# Side-chain edits in a minibinder for a bacterial alpha/beta hydrolase

The target is a bacterial alpha/beta hydrolase: MNKILLVPGLHNSGPDHWQSRWHQYFPHWQRMVGLPWDRPDLTVWSAKLASKLRSRRGRAHLVAHSFGALAAITAARQQPDKVASLFIVAPADPARFGLPDELLAGSLKVSAQLVASRNDPWMSFERAEYWSRQWQVPLFDAGEVGHINAQSGHGEWNQGLNLLGTLYRRAEMVVEPTPAVWERRAALSFR

The starting design is a 63-residue minibinder: MTEAERRRRIRQAKIAKVSPEDRALLSKAGIDVDALPADGELSDEEYLRVMALPIIIIDLKKQ

Structure prediction before any mutation:
Amino acid sequence: MNKILLVPGLHNSGPDHWQSRWHQYFPHWQRMVGLPWDRPDLTVWSAKLASKLRSRRGRAHLVAHSFGALAAITAARQQPDKVASLFIVAPADPARFGLPDELLAGSLKVSAQLVASRNDPWMSFERAEYWSRQWQVPLFDAGEVGHINAQSGHGEWNQGLNLLGTLYRRAEMVVEPTPAVWERRAALSFR
Amino acid sequence: MTEAERRRRIRQAKIAKVSPEDRALLSKAGIDVDALPADGELSDEEYLRVMALPIIIIDLKKQ
Repeated sequence: MNKILLVPGLHNSGPDHWQSRWHQYFPHWQRMVGLPWDRPDLTVWSAKLASKLRSRRGRAHLVAHSFGALAAITAARQQPDKVASLFIVAPADPARFGLPDELLAGSLKVSAQLVASRNDPWMSFERAEYWSRQWQVPLFDAGEVGHINAQSGHGEWNQGLNLLGTLYRRAEMVVEPTPAVWERRAALSFR
Repeated sequence: MTEAERRRRIRQAKIAKVSPEDRALLSKAGIDVDALPADGELSDEEYLRVMALPIIIIDLKKQ
């Protein structure tokens, strides 16, 4: 059975973070533990995530924030048969950690949704657009909503859960429409 | 339009899209989407559960 796996960023997600609030209401969802929360070591993070994916039956829907999103993308490329979808929220720009773009570049082979903020201090919106093209992943413009964490007011984050539901439905179906069909402005008008 | 009215309309739209088959599946799992107040405010937990209905339904079908 495919299961949701929450992947926090640096310093983990505190109790008021949307990942923590969602896990409180859906306790059967899983969450990464044991990551080096104070060290942005992509090799270590992705290896631990890939090990978690290998240890489980079925595929995971990765729900990742910030640096955790970079780890999720990396692990999905290492274990493509273990990942059902990537929900990529406010990814941190690899450049902020001295990582070359080439390390993360290239089309993603799994269903994914990129959610980006126009004023995220960890990735400019222009860079989010660049990564959307590199990964060939639809970009949802969340507006000026900071880093999409507890400090920016994203506890319950109902809009995010709606976006996740749309991705989840698409990824669980065998045949999906082309990305252009569901990227239309109608999905953005829900807010 | 008020935020409360917007949330109510979103909830009603999501619940209205739940097919009779999916309602029966939810009910067997102990979830009655029609028991939610039509005109009242939902708690944050109730609203999150409504927003998660697509995930919940798919997971129940996979069991």

Every structure and every effect on binding described here is a computer prediction, not a measurement.

## Helix 3 and the target's helices

The first mutant, I58→L, is inferior to the starting design by the score. In the binder's helix 3, I58 rests against the target's Y168, R169 and E172, but with leucine the binder has no reliable placement. The two side chains are the same size and branch differently, which suggests that shape matters here. The start remains the working design.

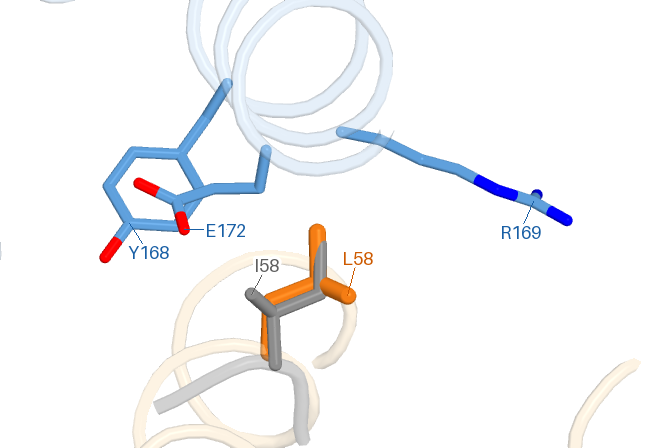
I58→L beside target Y168, R169 and E172, with the old side chain gray, the new one orange and target residues blue. Throughout, dashed lines are the polar contacts of just the one model drawn; only those that persist from model to model count as bonds in the text.

E45→K is predicted to improve binding greatly and becomes the working design. Both side chains lie against target Y25 from early in helix 3, although the binder shifts and its M51 loses touch with target N162. Those contacts do not explain the gain. Charge might: the neighboring binder residue D44 is close to target E156, and lysine could offset this concentration of acids.

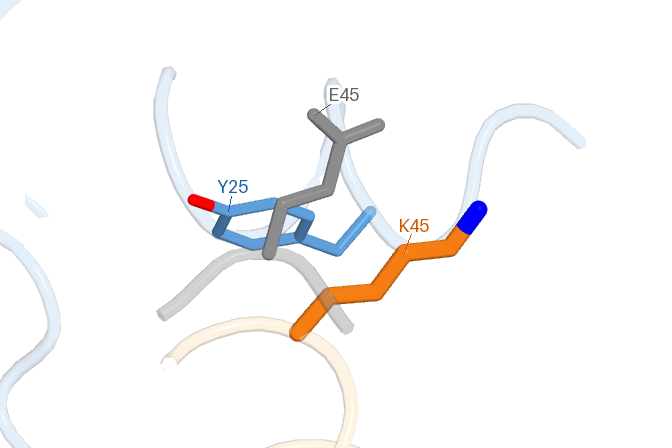
E45→K next to target Y25.

Adding M51→Y gives a mutant that is superior by the score, so this edit is carried forward too. Midway along helix 3, methionine touches only target L161 in the working design, while tyrosine reaches N158, L161 and N162. A broad ring with a polar tip plausibly suits a leucine flanked by asparagines.

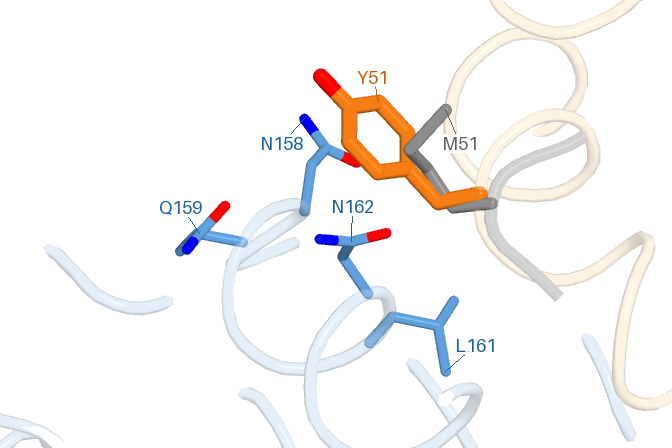
M51→Y with target N158, Q159, L161 and N162.

At the same position, Y51→R is predicted to impair binding severely. The ring's packing against target N158, L161 and N162 gives way to an uncertain complex. Arginine has plenty of reach, but its flexible, charged side chain is probably a poor cover for the leucine.

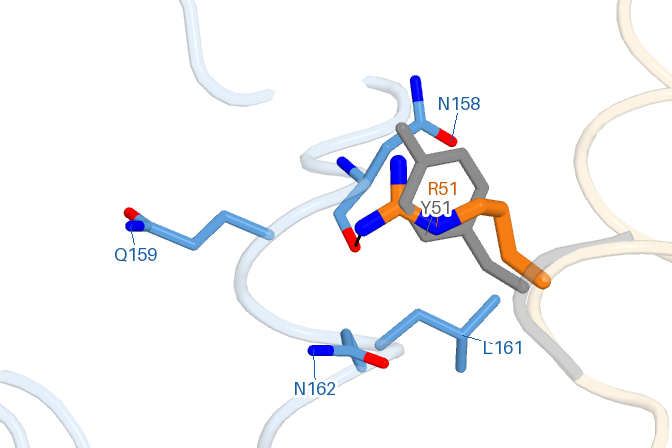
Y51→R with target N158, Q159, L161 and N162.

K45→W is far inferior to the working design by the score. Lysine lies against target Y25, and although tryptophan could in principle stack on that ring, no dependable arrangement emerges. The position seems to value positive charge or flexibility over aromatic bulk.

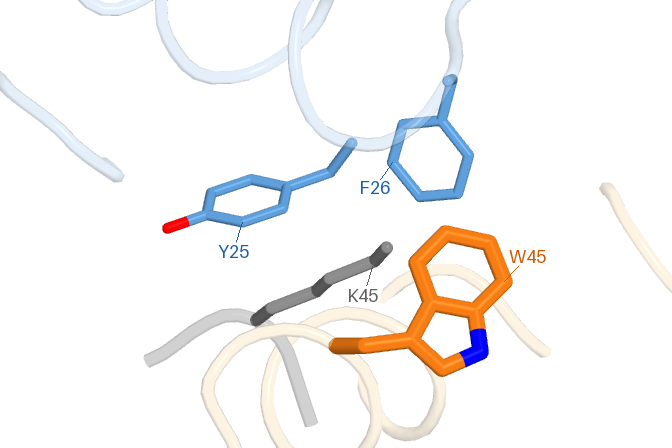
K45→W beside target Y25 and F26.

## The hydrophobic center

The small edit I55→V is predicted to impair binding sharply. From helix 3, isoleucine reaches I4 on a target strand and L164, G165 and Y168 on a target helix. With valine, the binder's position is unclear. Glycine leaves a hollow in a helix surface, and valine may be too short to fill it.

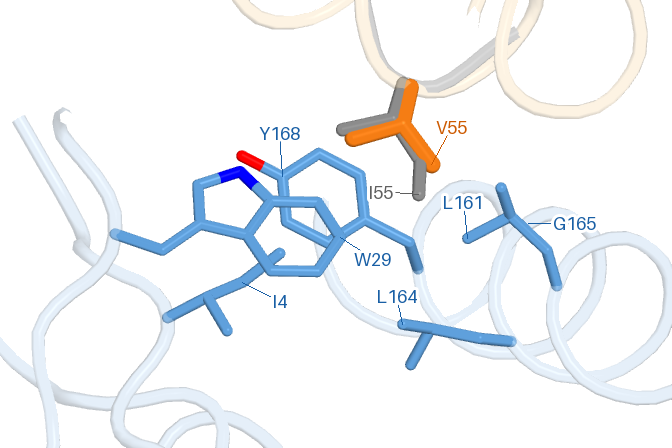
I55→V, overlaid on the earlier design's pose, among target I4, L164, G165 and Y168.

By the score, A52→K is far inferior. This helix 3 alanine sits against target F26 and L161, and the lysine mutant cannot be placed with confidence. A long, charged side chain probably finds too little room, and too little water, between these nonpolar residues.

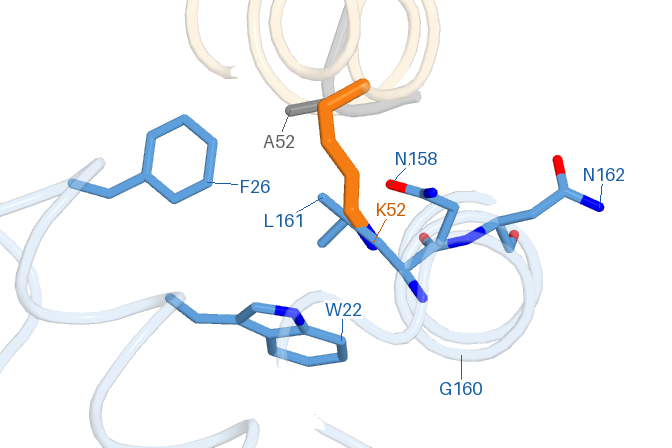
A52→K, overlaid on the earlier design's pose, near target W22, F26 and L161.

## The two ends of helix 3

D59→S is predicted to impair binding heavily. Aspartate touches target M1 and Y168 and forms a hydrogen bond to that tyrosine, whereas serine leaves the complex unresolved. Serine can form hydrogen bonds too, but it may lack the reach or charge to sustain this one.

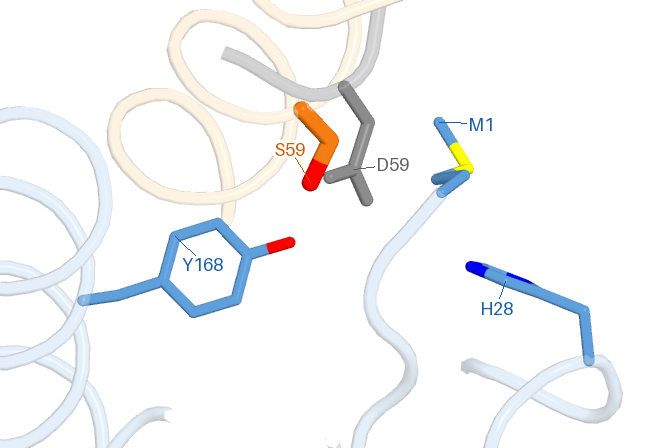
D59→S, overlaid on the earlier design's pose, with target M1, H28 and Y168.

The I58→A mutant is far inferior by the score. Alanine keeps isoleucine's contacts with target Y168 and E172 but gives up R169. Elsewhere, binder P54 meets target G165, and binder D44 stops packing against target E156. The new contact apparently cannot make up for the lost ones.

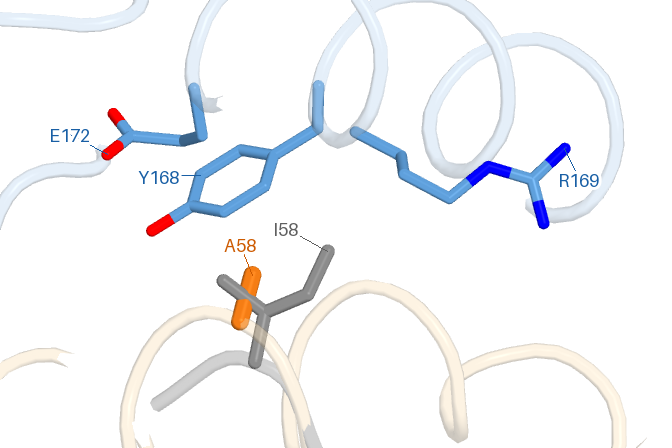
I58→A beside target Y168, R169 and E172.

Near the start of the helix, D44→L is predicted to impair binding substantially. Leucine still touches target E156 and removes a close pairing of negative charges, which looks helpful. However, binder L48 loses target N158, and binder A52 loses target L161. Aspartate often stabilizes the first turn of a helix, so it may help position the residues that follow.

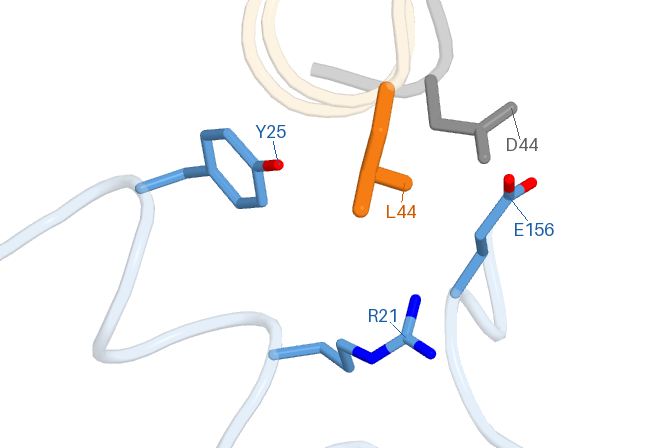
D44→L with target R21, Y25 and E156.

Back at the other end, I58→W is far inferior by the score. Isoleucine's fit against target Y168, R169 and E172 is not replaced by any trustworthy arrangement. The rigid double ring may be hard to accommodate, so added hydrophobic surface is no guarantee of a better fit.

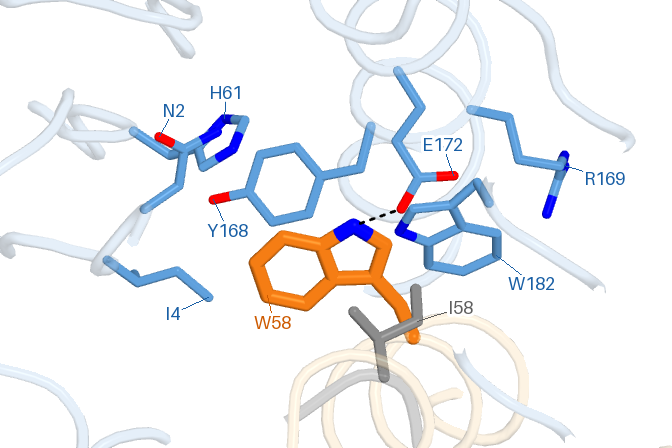
I58→W among target residues including Y168, R169 and E172.

## The middle turns of helix 3

I55→Q is predicted to impair binding by a wide margin. Isoleucine nestles among target I4, L164, G165 and Y168, while the glutamine mutant has no well-defined placement. Burying an amide in this largely nonpolar patch is probably costly. Together with valine, this suggests that the site needs both enough bulk and hydrophobic character.

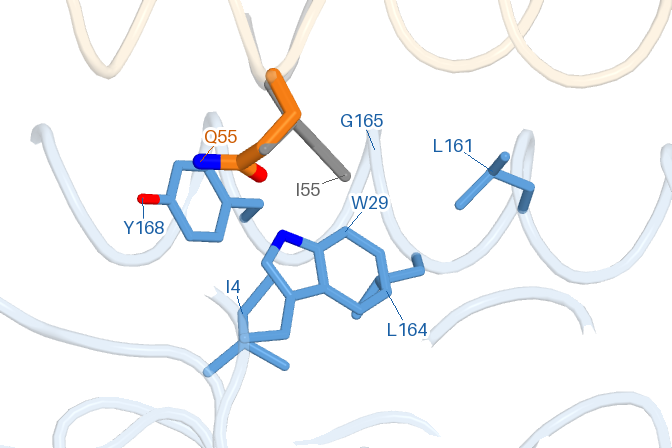
I55→Q, overlaid on the earlier design's pose, among target I4, L164, G165 and Y168.

L48→A is superior by the score and joins K45 and Y51 in the working design. Leucine touches target W22, Y25, F26, E156, N158 and L161, of which alanine keeps only Y25 and F26. Binder Y47 also loses target N158, and binder A52 loses target L161. The contacts alone do not account for the gain, though leucine may have been crowding the interface.

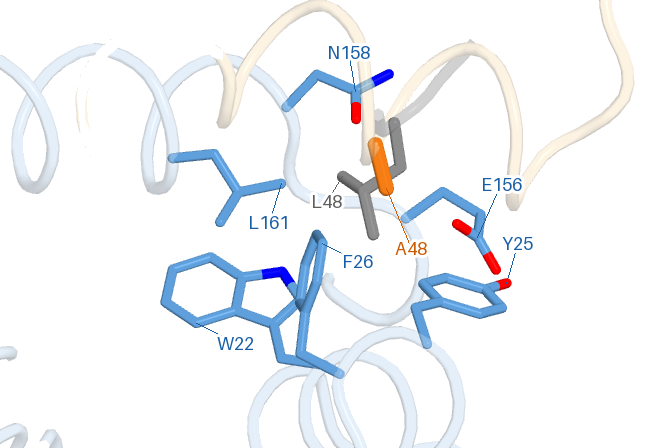
L48→A with target W22, Y25, F26, E156, N158 and L161.

I56→T is predicted to impair binding greatly relative to this new working design. Isoleucine only grazes target F26, yet threonine leaves the binding mode in doubt. So light a contact hardly explains the result. Threonine is more polar and less suited to helices, so it might unsettle the binder itself.

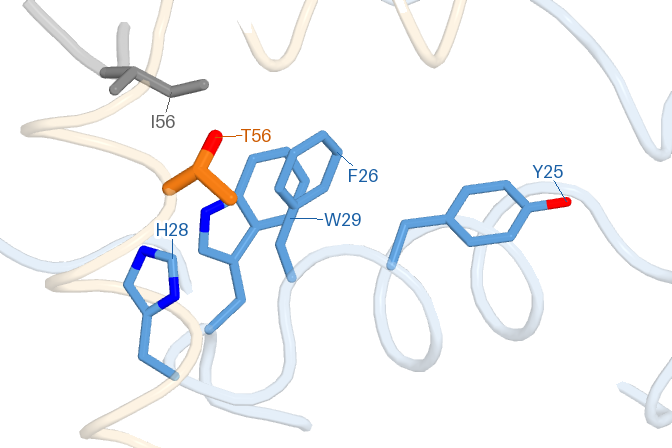
I56→T, overlaid on the earlier design's pose, near target Y25, F26, H28 and W29.

## The rim and the supporting scaffold

V33→P comes out far inferior by the score. The valine lies in a binder loop and has no consistent contact with the target, yet the proline mutant yields no convincing complex. The effect is presumably indirect: proline restricts the backbone and could change how the loop arranges the helices.

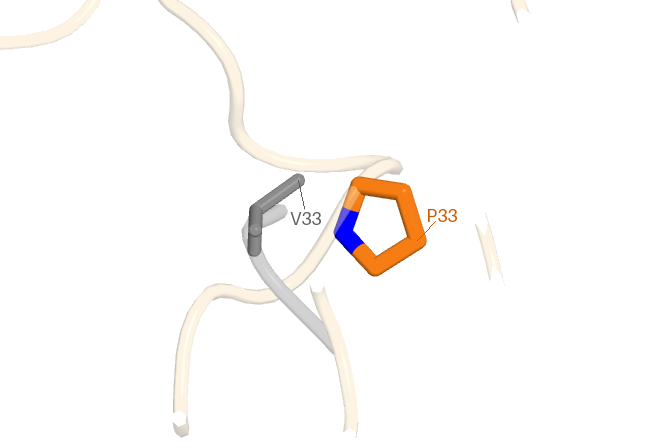
V33→P, with no target residue close enough to be drawn.

In helix 1, K14→L is predicted to impair binding strongly. Lysine donates a hydrogen bond to target N162, which leucine's side chain cannot do, and the mutant's placement is unreliable. This polar link from outside helix 3 may help orient the binder.

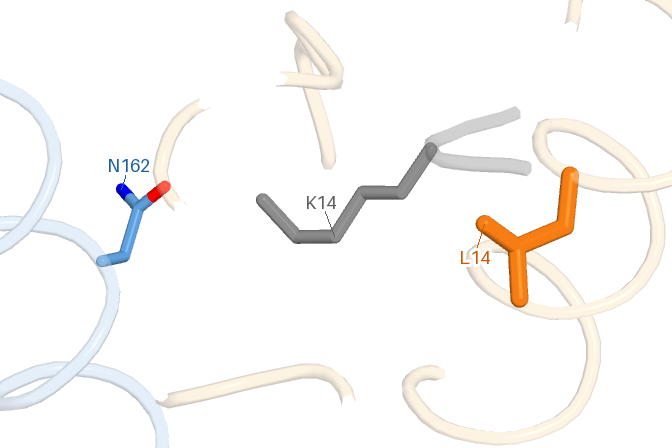
K14→L, overlaid on the earlier design's pose, beside target N162.

I58→Y is inferior to the working design by the score. Tyrosine retains the contacts with target Y168 and E172 but loses R169, and binder K62 no longer packs against target E172. The ring seems to fit this part of the surface less neatly than compact, branched isoleucine.

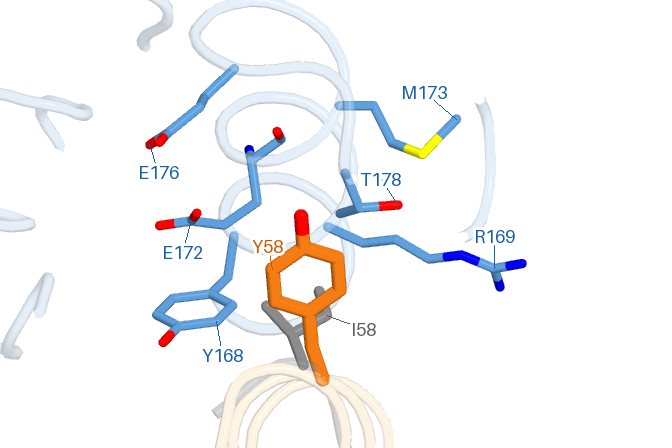
I58→Y among target residues including Y168, R169 and E172.

## The interface as a whole

The best design carries E45→K/L48→A/M51→Y. It is far superior to the start by the score, and its interface is predicted with confidence.

Its sequence is: MTEAERRRRIRQAKIAKVSPEDRALLSKAGIDVDALPADGELSDKEYARVYALPIIIIDLKKQ

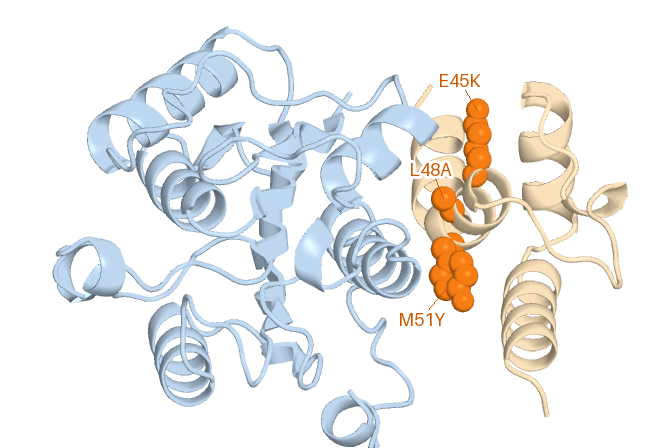
The whole final complex, with the target pale blue, the binder pale orange and side chains that differ from the start as orange spheres.

Against this target, the predictions favor a binder helix with a closely fitted hydrophobic center. Binder I55 fills the patch formed by target I4, W29, L164, G165 and Y168, while binder I58 spans target Y168, R169 and E172. Isoleucine outranks every alternative tried at both positions. Facing target F26, small alanines are favored at binder positions 48 and 52, and a tyrosine at 51 covers target N158, L161 and N162.

Around that center, the predictions favor charged binder residues: K45 against target Y25, K14 hydrogen-bonded to target N162, and D59 hydrogen-bonded to target Y168. Binder K62 adds a salt bridge to target E172, although no mutant tests it directly. Aspartate is preferred to leucine at 44, despite the nearby target E156.

The predictions argue against glutamate or tryptophan at binder position 45, long positive side chains at 51 or 52, and a shorter or polar residue at 55. They also favor keeping binder V33 and I56 over proline and threonine, even though both have little direct contact with the target.